# Tuning a minibinder against a spore cortex-lytic enzyme

Our target was a spore cortex-lytic enzyme.

Target sequence: MPKRIKPWLSVFLCIGCFGLLGGEYVSHAANAGKSSHGFTANDIRMMAQAVYGEARGEPYVGQVAIAAVILNRLESEQFPNTVSGVIFQPGAFTAVADGQIWLKPNETAKKAVMDAINGWDPTGNCLYYFNPATATSKWIWSRPQVKRIGKHIFCK

Starting minibinder sequence: QTPEELYREFERAWRDFIERLGDRDIYRLPPYMPELLRIYRDFDQAPDPEGMRRALRELEELLERAEQ

Structure prediction before any mutation:
Amino acid sequence: MPKRIKPWLSVFLCIGCFGLLGGEYVSHAANAGKSSHGFTANDIRMMAQAVYGEARGEPYVGQVAIAAVILNRLESEQFPNTVSGVIFQPGAFTAVADGQIWLKPNETAKKAVMDAINGWDPTGNCLYYFNPATATSKWIWSRPQVKRIGKHIFCK
Amino acid sequence: QTPEELYREFERAWRDFIERLGDRDIYRLPPYMPELLRIYRDFDQAPDPEGMRRALRELEELLERAEQ
């Protein structure tokens, strides 16, 4: 059987390919910074949906942590510089692939997003996280692990 | 055209789709998500560059259709 040369796991590794733009938060330049004043209502809704779909069963600090990862990616040259681009990046979030992102977010997820926007980053500037019980990527397992919050290991 | 170039083109086209439809209203995306996810799977599982290009063309055509 011919081996496929395009593992979808490498989509997680395409981080560098997405980081071709400058290292600034520029796609939302009209919105400026990580403050709620710099994000549209649609942006905040997308982030809340992503947090809810990824982490609704996690402790609150874990929900803030996932919101913080989204924000850290927005500031990184390695990632898309729009909220939609980061969240819907192919293979980036399980909740996109399984449709959980379309569930209506609760107030807890919305609050977690706002706490992250206001500067709370429980991860210490991590760009990645994974659930060790389900993750199959050798690449994500090889990343420098920073801390575990709930079911997720956050890494750089 | 190298596989690396095809991955970049696919990711750019995917980003264009998501941003053009979803940046103003995330709820414009759900009707397209089943086809988007299939196209991504077809690209990722393509046995050769021709299959990758076919999936990329489908993505570009989907965007054209979605913007009409």

Every structure and binding outcome here was predicted by computation, and none was measured in an assay.

## The faces of helices 1 and 2

The first variant changed the binder's R to K at position 8, D to E at position 23 and Q to G at position 45, and the predicted verdict was detrimental. In helix 1, the binder's D23 had hydrogen-bonded to the target's S84. The longer E23 lost that bond and kept only its backbone bond to target N42. Binder K8 picked up target L21, while position 45 stayed peripheral. The lost bond was a plausible cause, and the starting design remained the reference, meaning our best design so far.

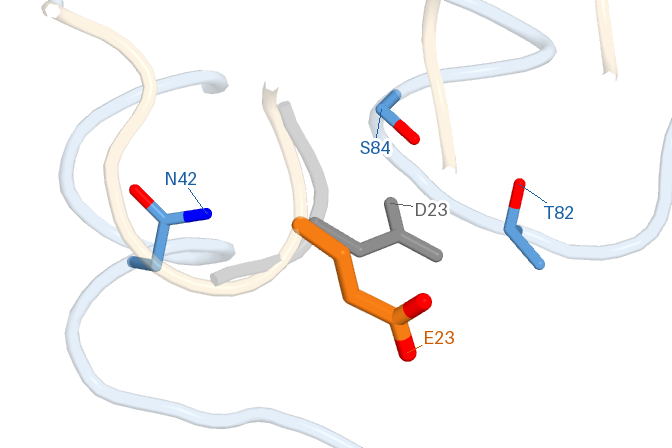
D to E at position 23 near target N42, T82 and S84, with the old side chain gray, the new one orange and target residues blue. In every panel, a dashed line is a polar contact in that particular model; some don't hold up in repeat predictions, and the text doesn't count them.

Adding Y to F at position 27 and P to F at position 47 was predicted to make binding much weaker. Without its hydroxyl, the binder's ring at position 27 in helix 2 still lay against target R45 but no longer bonded to Q49. Binder F47, in a loop, found no lasting partner. Removing a proline can loosen a loop, so either replacement could have been responsible.

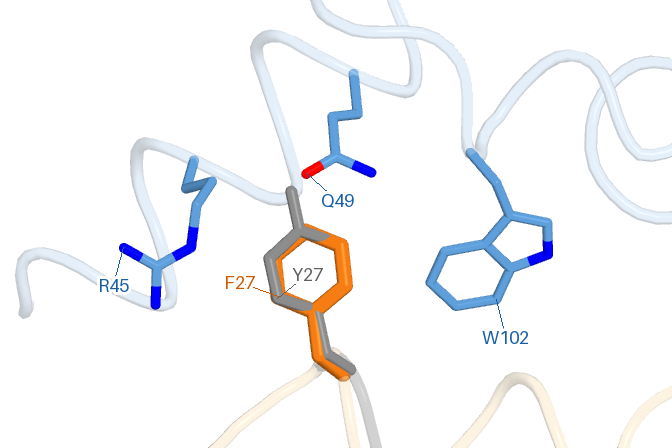
Y to F at position 27, with target R45, Q49 and W102.

For Y to D at position 7 and I to T at position 18, both in helix 1, the computed call was a large loss. Binder D7 gained a salt bridge to target K6, but the smaller, polar T18 let go of target S84 and kept only F88. The binder also shifted. Notice that a new salt bridge was no guarantee of progress, perhaps because the packing at position 18 mattered more.

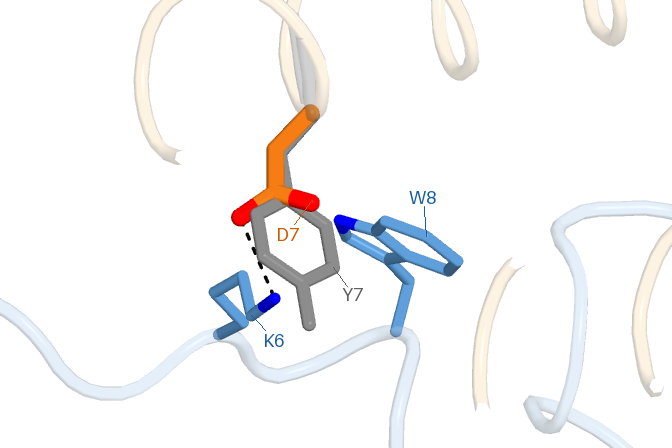
Y to D at position 7, with target K6 and W8 and the old binder laid onto the new pose.

Y to T at position 27 and P to V at position 30 were expected to lower affinity. Binder T27 gave up the tyrosine's contacts with target R45 and Q49 and only grazed W102. Binder V30 rested on that tryptophan as the proline had, and the pose moved. Leaving the target's R45 without this partner may have contributed.

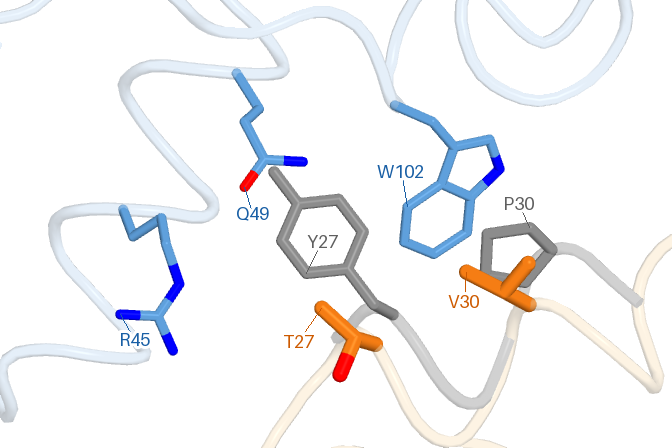
Y to T at position 27 and P to V at position 30, with target R45, Q49 and W102.

If R to Q at position 15 and Y to D at position 27 went ahead, the prediction said, the reference would be far outperformed. Binder Q15 kept the arginine's contact with target P80. Binder D27 traded the ring's packing and its bond to target Q49 for a salt bridge with R45. So the Q49 bond was dispensable here, and pairing opposite charges was the likeliest benefit, though it was not tested alone. Both replacements entered the reference.

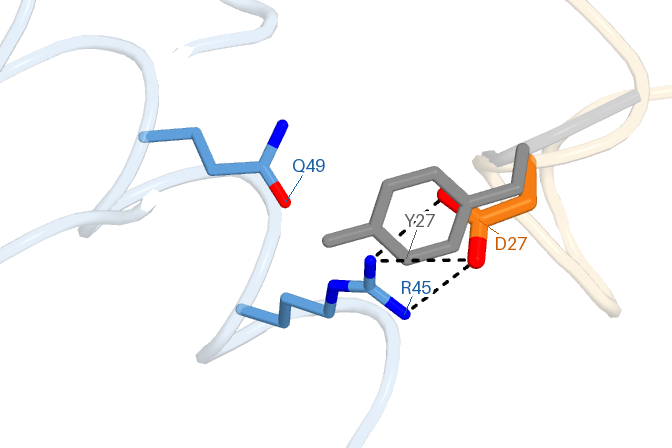
Y to D at position 27, with target R45 and Q49.

## Around the target's N42 and P90

Under E to R at position 4, D to E at position 25 and I to T at position 26, predicted binding was much worse. No reliable pose emerged, so we had only the old contacts to go on. Binder E4 and D25 had made little or no contact, whereas I26 had nestled against target M46, F88 and W102 while its backbone bonded to N42. A polar threonine probably suited that hydrophobic patch poorly.

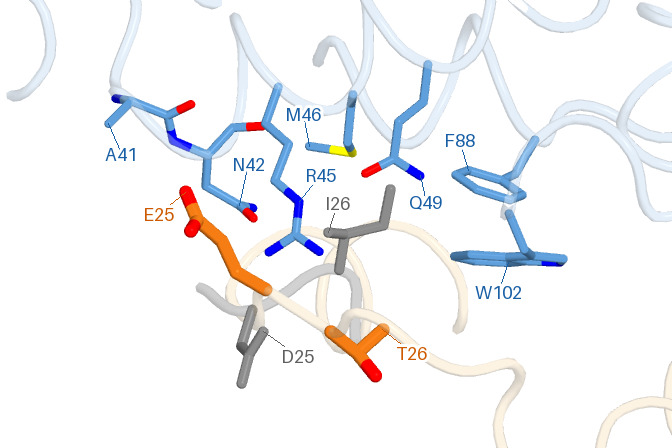
I to T at position 26 and D to E at position 25, laid onto the earlier pose near target N42, M46, F88 and W102.

Next came three replacements in helix 1, E to L at position 11, Q to E at position 15 and D to F at position 23, and the computed verdict was strongly detrimental. In a shifted pose, binder L11 reached target P90 and E15 stayed on target P80. Binder F23, however, lost both of the aspartate's hydrogen bonds, to target N42 and S84. The added packing apparently could not make up for them.

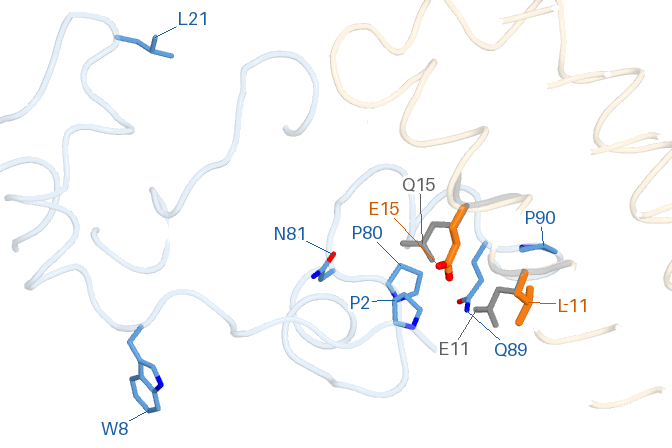
E to L at position 11 and Q to E at position 15, with target residues including P80, Q89 and P90.

Adding E to Q at position 19 and Y to W at position 40 was predicted to make binding little different. Binder Q19 lost the hydrogen bond to target T82, and W40 in helix 2 kept target P90 but left W8. As the pose moved, binder Q15 found the backbone of target G85. Losses and gains may have cancelled, and neither replacement was kept.

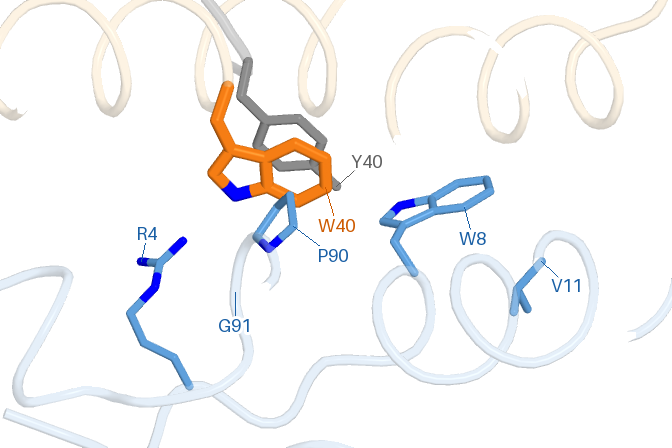
Y to W at position 40, with target residues including W8, P90 and G91.

The modelled call for P to K at position 30, Y to W at position 40 and D to R at position 44, all in helix 2, was a gain. The pose shifted, with binder K30 taking the proline's place on target W102 and W40 again holding target P90 without W8. Binder R44 had no stable partner. These contacts did not explain the improvement, and all three replacements were carried forward together.

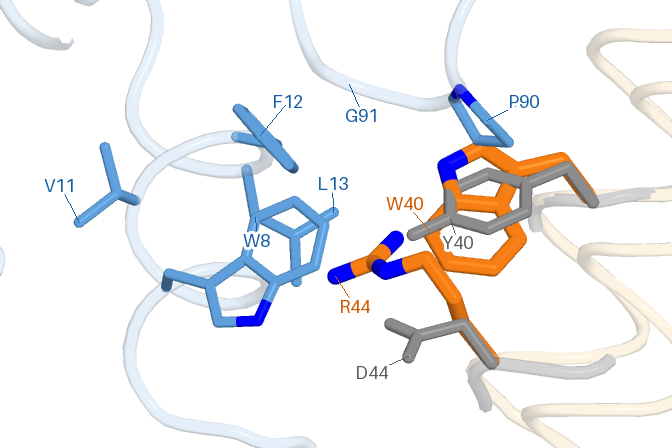
Y to W at position 40 and D to R at position 44, with target residues including W8, L13 and P90.

## Around the target's S84 and F88

Y to K at position 7 and I to F at position 18 were expected to lower affinity sharply. The binder moved, and its position 7 exchanged target I5 for F12. Binder F18 still touched target F88 but no longer packed against S84. Recall that threonine had lost the same contact. A smaller and a larger side chain had now both done so, which suggested a site shaped for isoleucine.

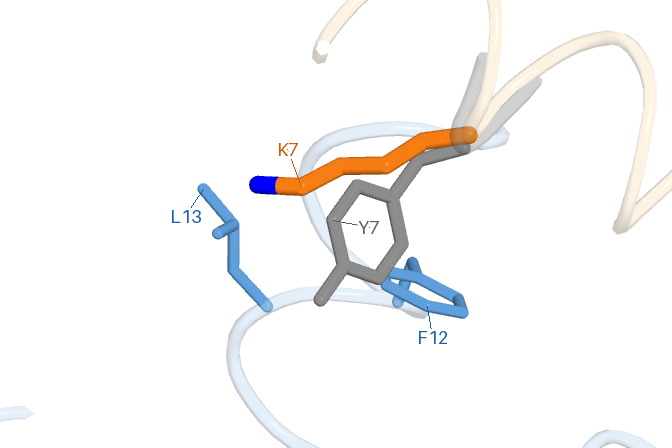
Y to K at position 7, with target F12 and L13 and the old binder laid onto the new pose.

With D to Y at position 23, K to Q at position 30 and R to F at position 44 in place, the reference was predicted to remain much the better binder. Binder Y23 kept its backbone bond to target N42 but lost the bond to S84. Binder Q30 stayed on target W102, and F44 engaged nothing consistently. The shifted pose again joined binder Q15 to target G85, but the missing aspartate probably counted for more.

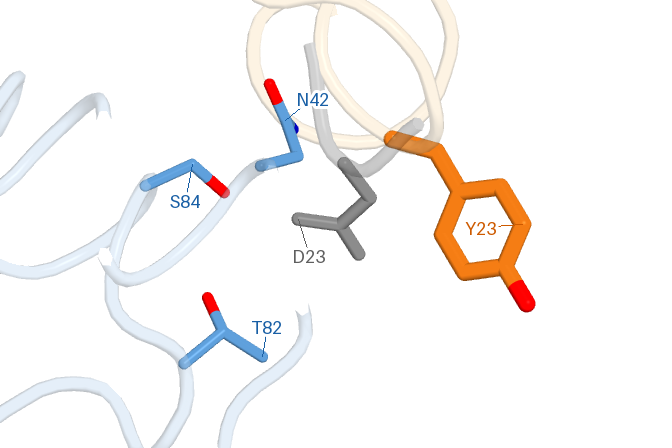
D to Y at position 23, with target N42, T82 and S84.

Under I to F at position 18, W to Y at position 40 and E to R at position 61, modelled binding was far worse. Binder F18 kept target F88 and, in an altered pose, met S84 through a backbone hydrogen bond instead of packing. Binder Y40 still lay on target P90, and R61 in helix 3 had no steady partner. Suspicion again fell on the bulky phenylalanine, although undoing the tryptophan may also have cost something.

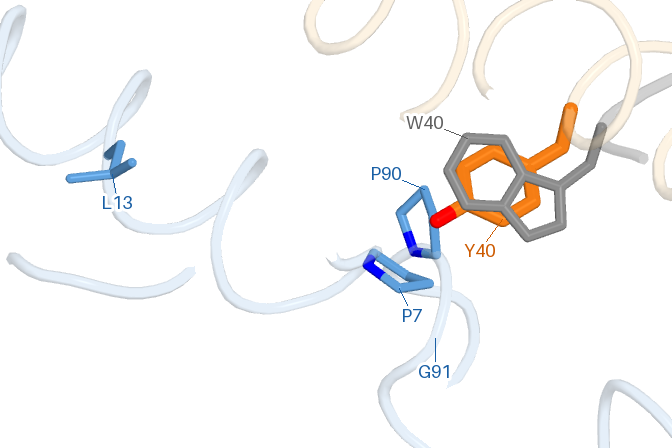
W to Y at position 40, with target P7, L13, P90 and G91.

For the variant with Q to E at position 15 and D to E at position 23, the predicted verdict was detrimental. The pose moved, and binder E15 stayed against target P80, while E23 once more kept target N42 and lost S84. Glutamate carries the same charge as aspartate but is one carbon longer, so that hydrogen bond seemed to depend on length as well as chemistry.

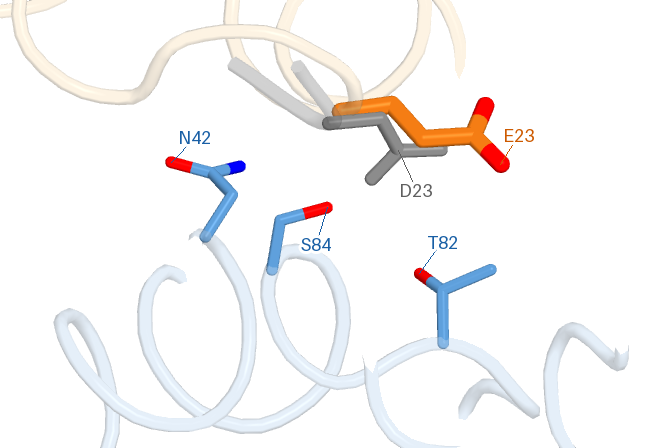
D to E at position 23, with target N42, T82 and S84.

Adding L to K at position 29 and L to D at position 37 was expected to make binding far weaker, and the binder could not be placed with confidence. In the reference's helix 2, L29 had covered target F88 and W102, and L37 had leaned on target A97. Burying a charge means stripping away its water, and these nonpolar partners presumably offered little in return.

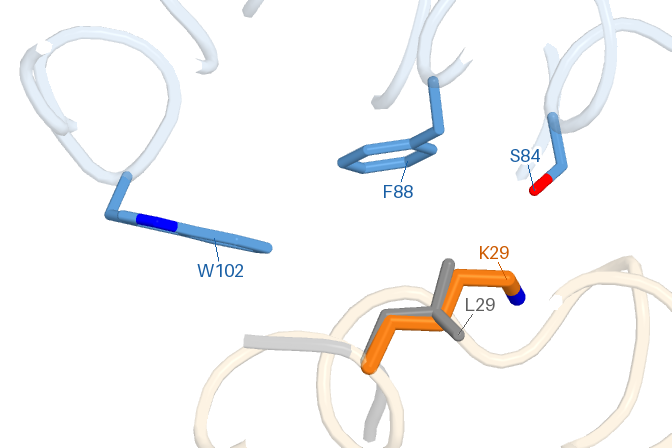
L to K at position 29, with target S84, F88 and W102.

The computed call for I to R at position 18 and D to E at position 23 was a heavy loss, again with no trustworthy pose. Binder I18 had fitted against target S84 and F88, and D23 had bonded to that same serine. A long, charged arginine and a lengthened acid may have disturbed both contacts at once.

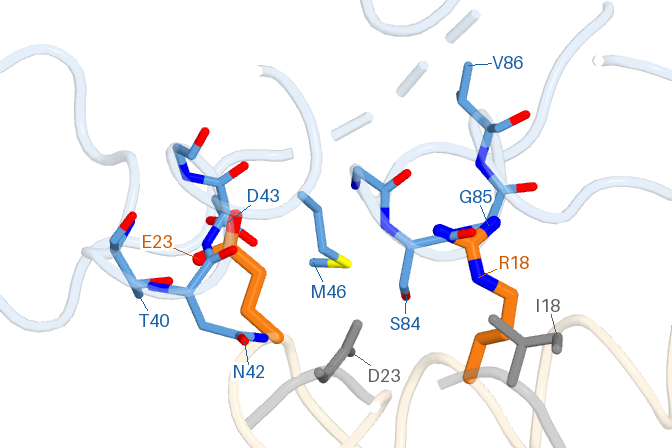
I to R at position 18 and D to E at position 23, laid onto the earlier pose near target N42, M46, S84 and G85.

## The target's M46 patch and the flanks of the interface

G to A at position 22 and I to V at position 26 were expected to raise affinity. Both binder positions kept their backbone bonds to target N42. Binder V26 retained target M46, F88 and W102 and added contact with R45. Compare the earlier threonine: valine has nearly the same shape but is nonpolar. Alanine also favors a helix more than glycine does, so either replacement could have helped. Both joined the reference.

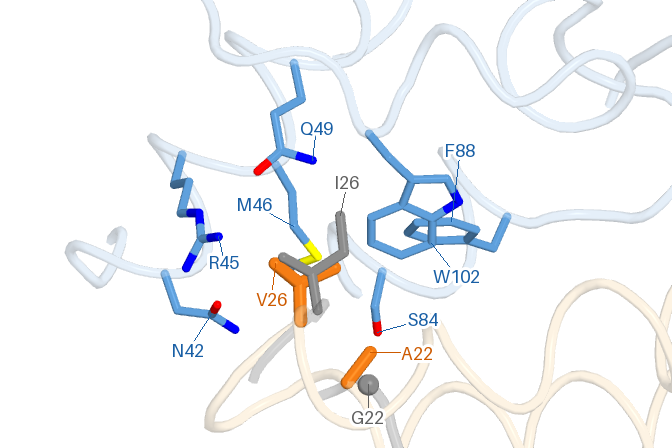
I to V at position 26 and G to A at position 22, with target residues including N42, R45, M46, F88 and W102.

If Y to R at position 7 and E to D at position 11 went ahead, the reference would be roughly matched, according to the prediction. Binder Y7 had rested on target L9, and E11 had just brushed target F12. Neither new residue made a lasting contact, which suggested that this end of helix 1 contributed little. The reference was unchanged.

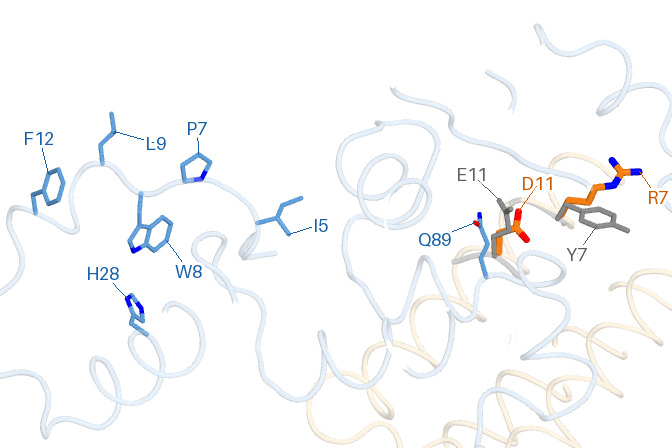
Y to R at position 7 and E to D at position 11, with target residues including I5, L9 and F12.

Under D to R at position 25 and L to F at position 37, predicted binding was worse. By now the binder's loop residue D25 had formed its own salt bridge with target R45. Arginine removed it and brought a like charge into the neighborhood. Binder F37 reached target V96 as well as A97, but that wider contact apparently did not compensate, and both replacements were dropped.

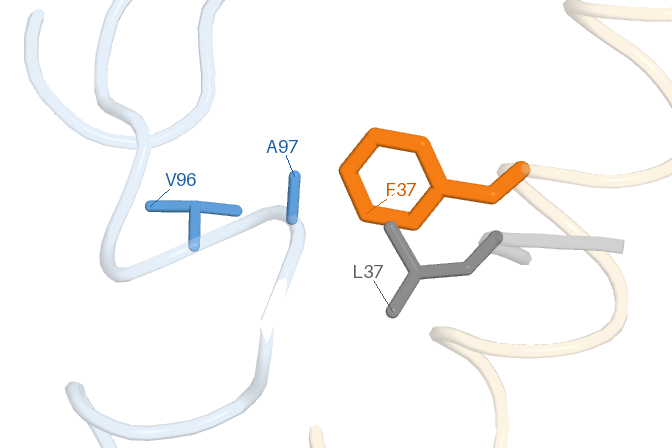
L to F at position 37, with target V96 and A97.

With W to F at position 14, E to L at position 19 and R to S at position 24, the computed verdict was detrimental. Binder F14 kept target P90 but, lacking the indole NH, lost the hydrogen bond to the backbone of F88. Binder L19 lost the bond to target T82, and loop position 24 remained marginal. The two missing bonds probably outweighed the one that binder Q15 gained to target G85 as the pose shifted.

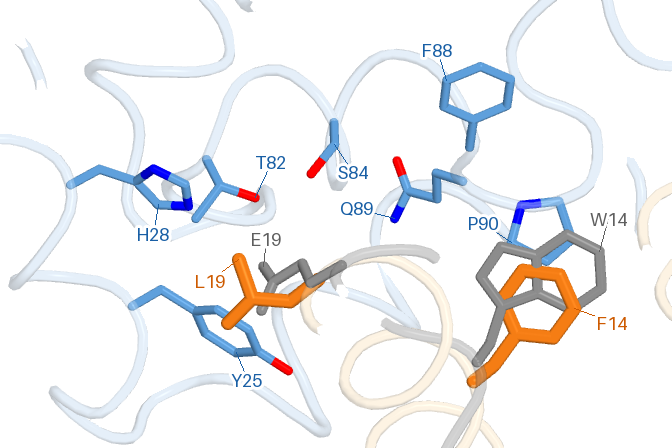
E to L at position 19 and W to F at position 14, with target residues including T82, S84, F88 and P90.

## The interface as a whole

The best design overall was the reference that had acquired A22 and V26 on top of Q15, D27, K30, W40 and R44. Its interface was modelled with confidence, and it was predicted to bind far better than the starting design.

Final sequence: QTPEELYREFERAWQDFIERLADRDVDRLKPYMPELLRIWRDFRQAPDPEGMRRALRELEELLERAEQ

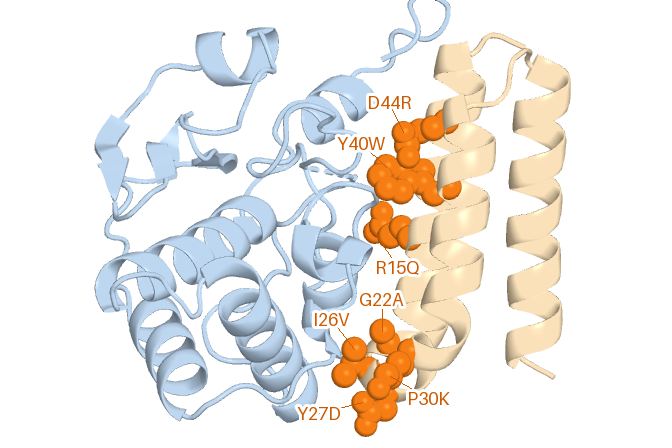
The whole final complex, with the target pale blue, the binder pale orange and side chains that differ from the start as orange spheres.

So what did this target want? Every variant carried several replacements, so the lessons for single positions were inferences. The predictions favored nonpolar side chains against the target's M46, F88 and W102: on the binder, isoleucine at position 18, valine at 26 and leucine at 29, supported by M33, which was never varied, and by L37 on target A97. Beside that patch, they favored aspartates at binder positions 25 and 27, paired with target R45.

They also favored well-placed hydrogen bonds: binder D23 to target S84, binder W14 to the backbone of target F88, and the binder's backbone at positions 22, 23 and 26 to target N42. The bond from binder E19 to target T82 seemed more negotiable. Binder K30 ended up on target W102, with binder W40 on target P90 and L13 and binder R44 also on L13, though their separate worth was unresolved.

The predictions argued against putting polar or charged residues in place of the hydrophobic ones, resizing the binder's I18, or making its position 25 positive. They argued just as consistently against replacing its D23, even with something as similar as glutamate.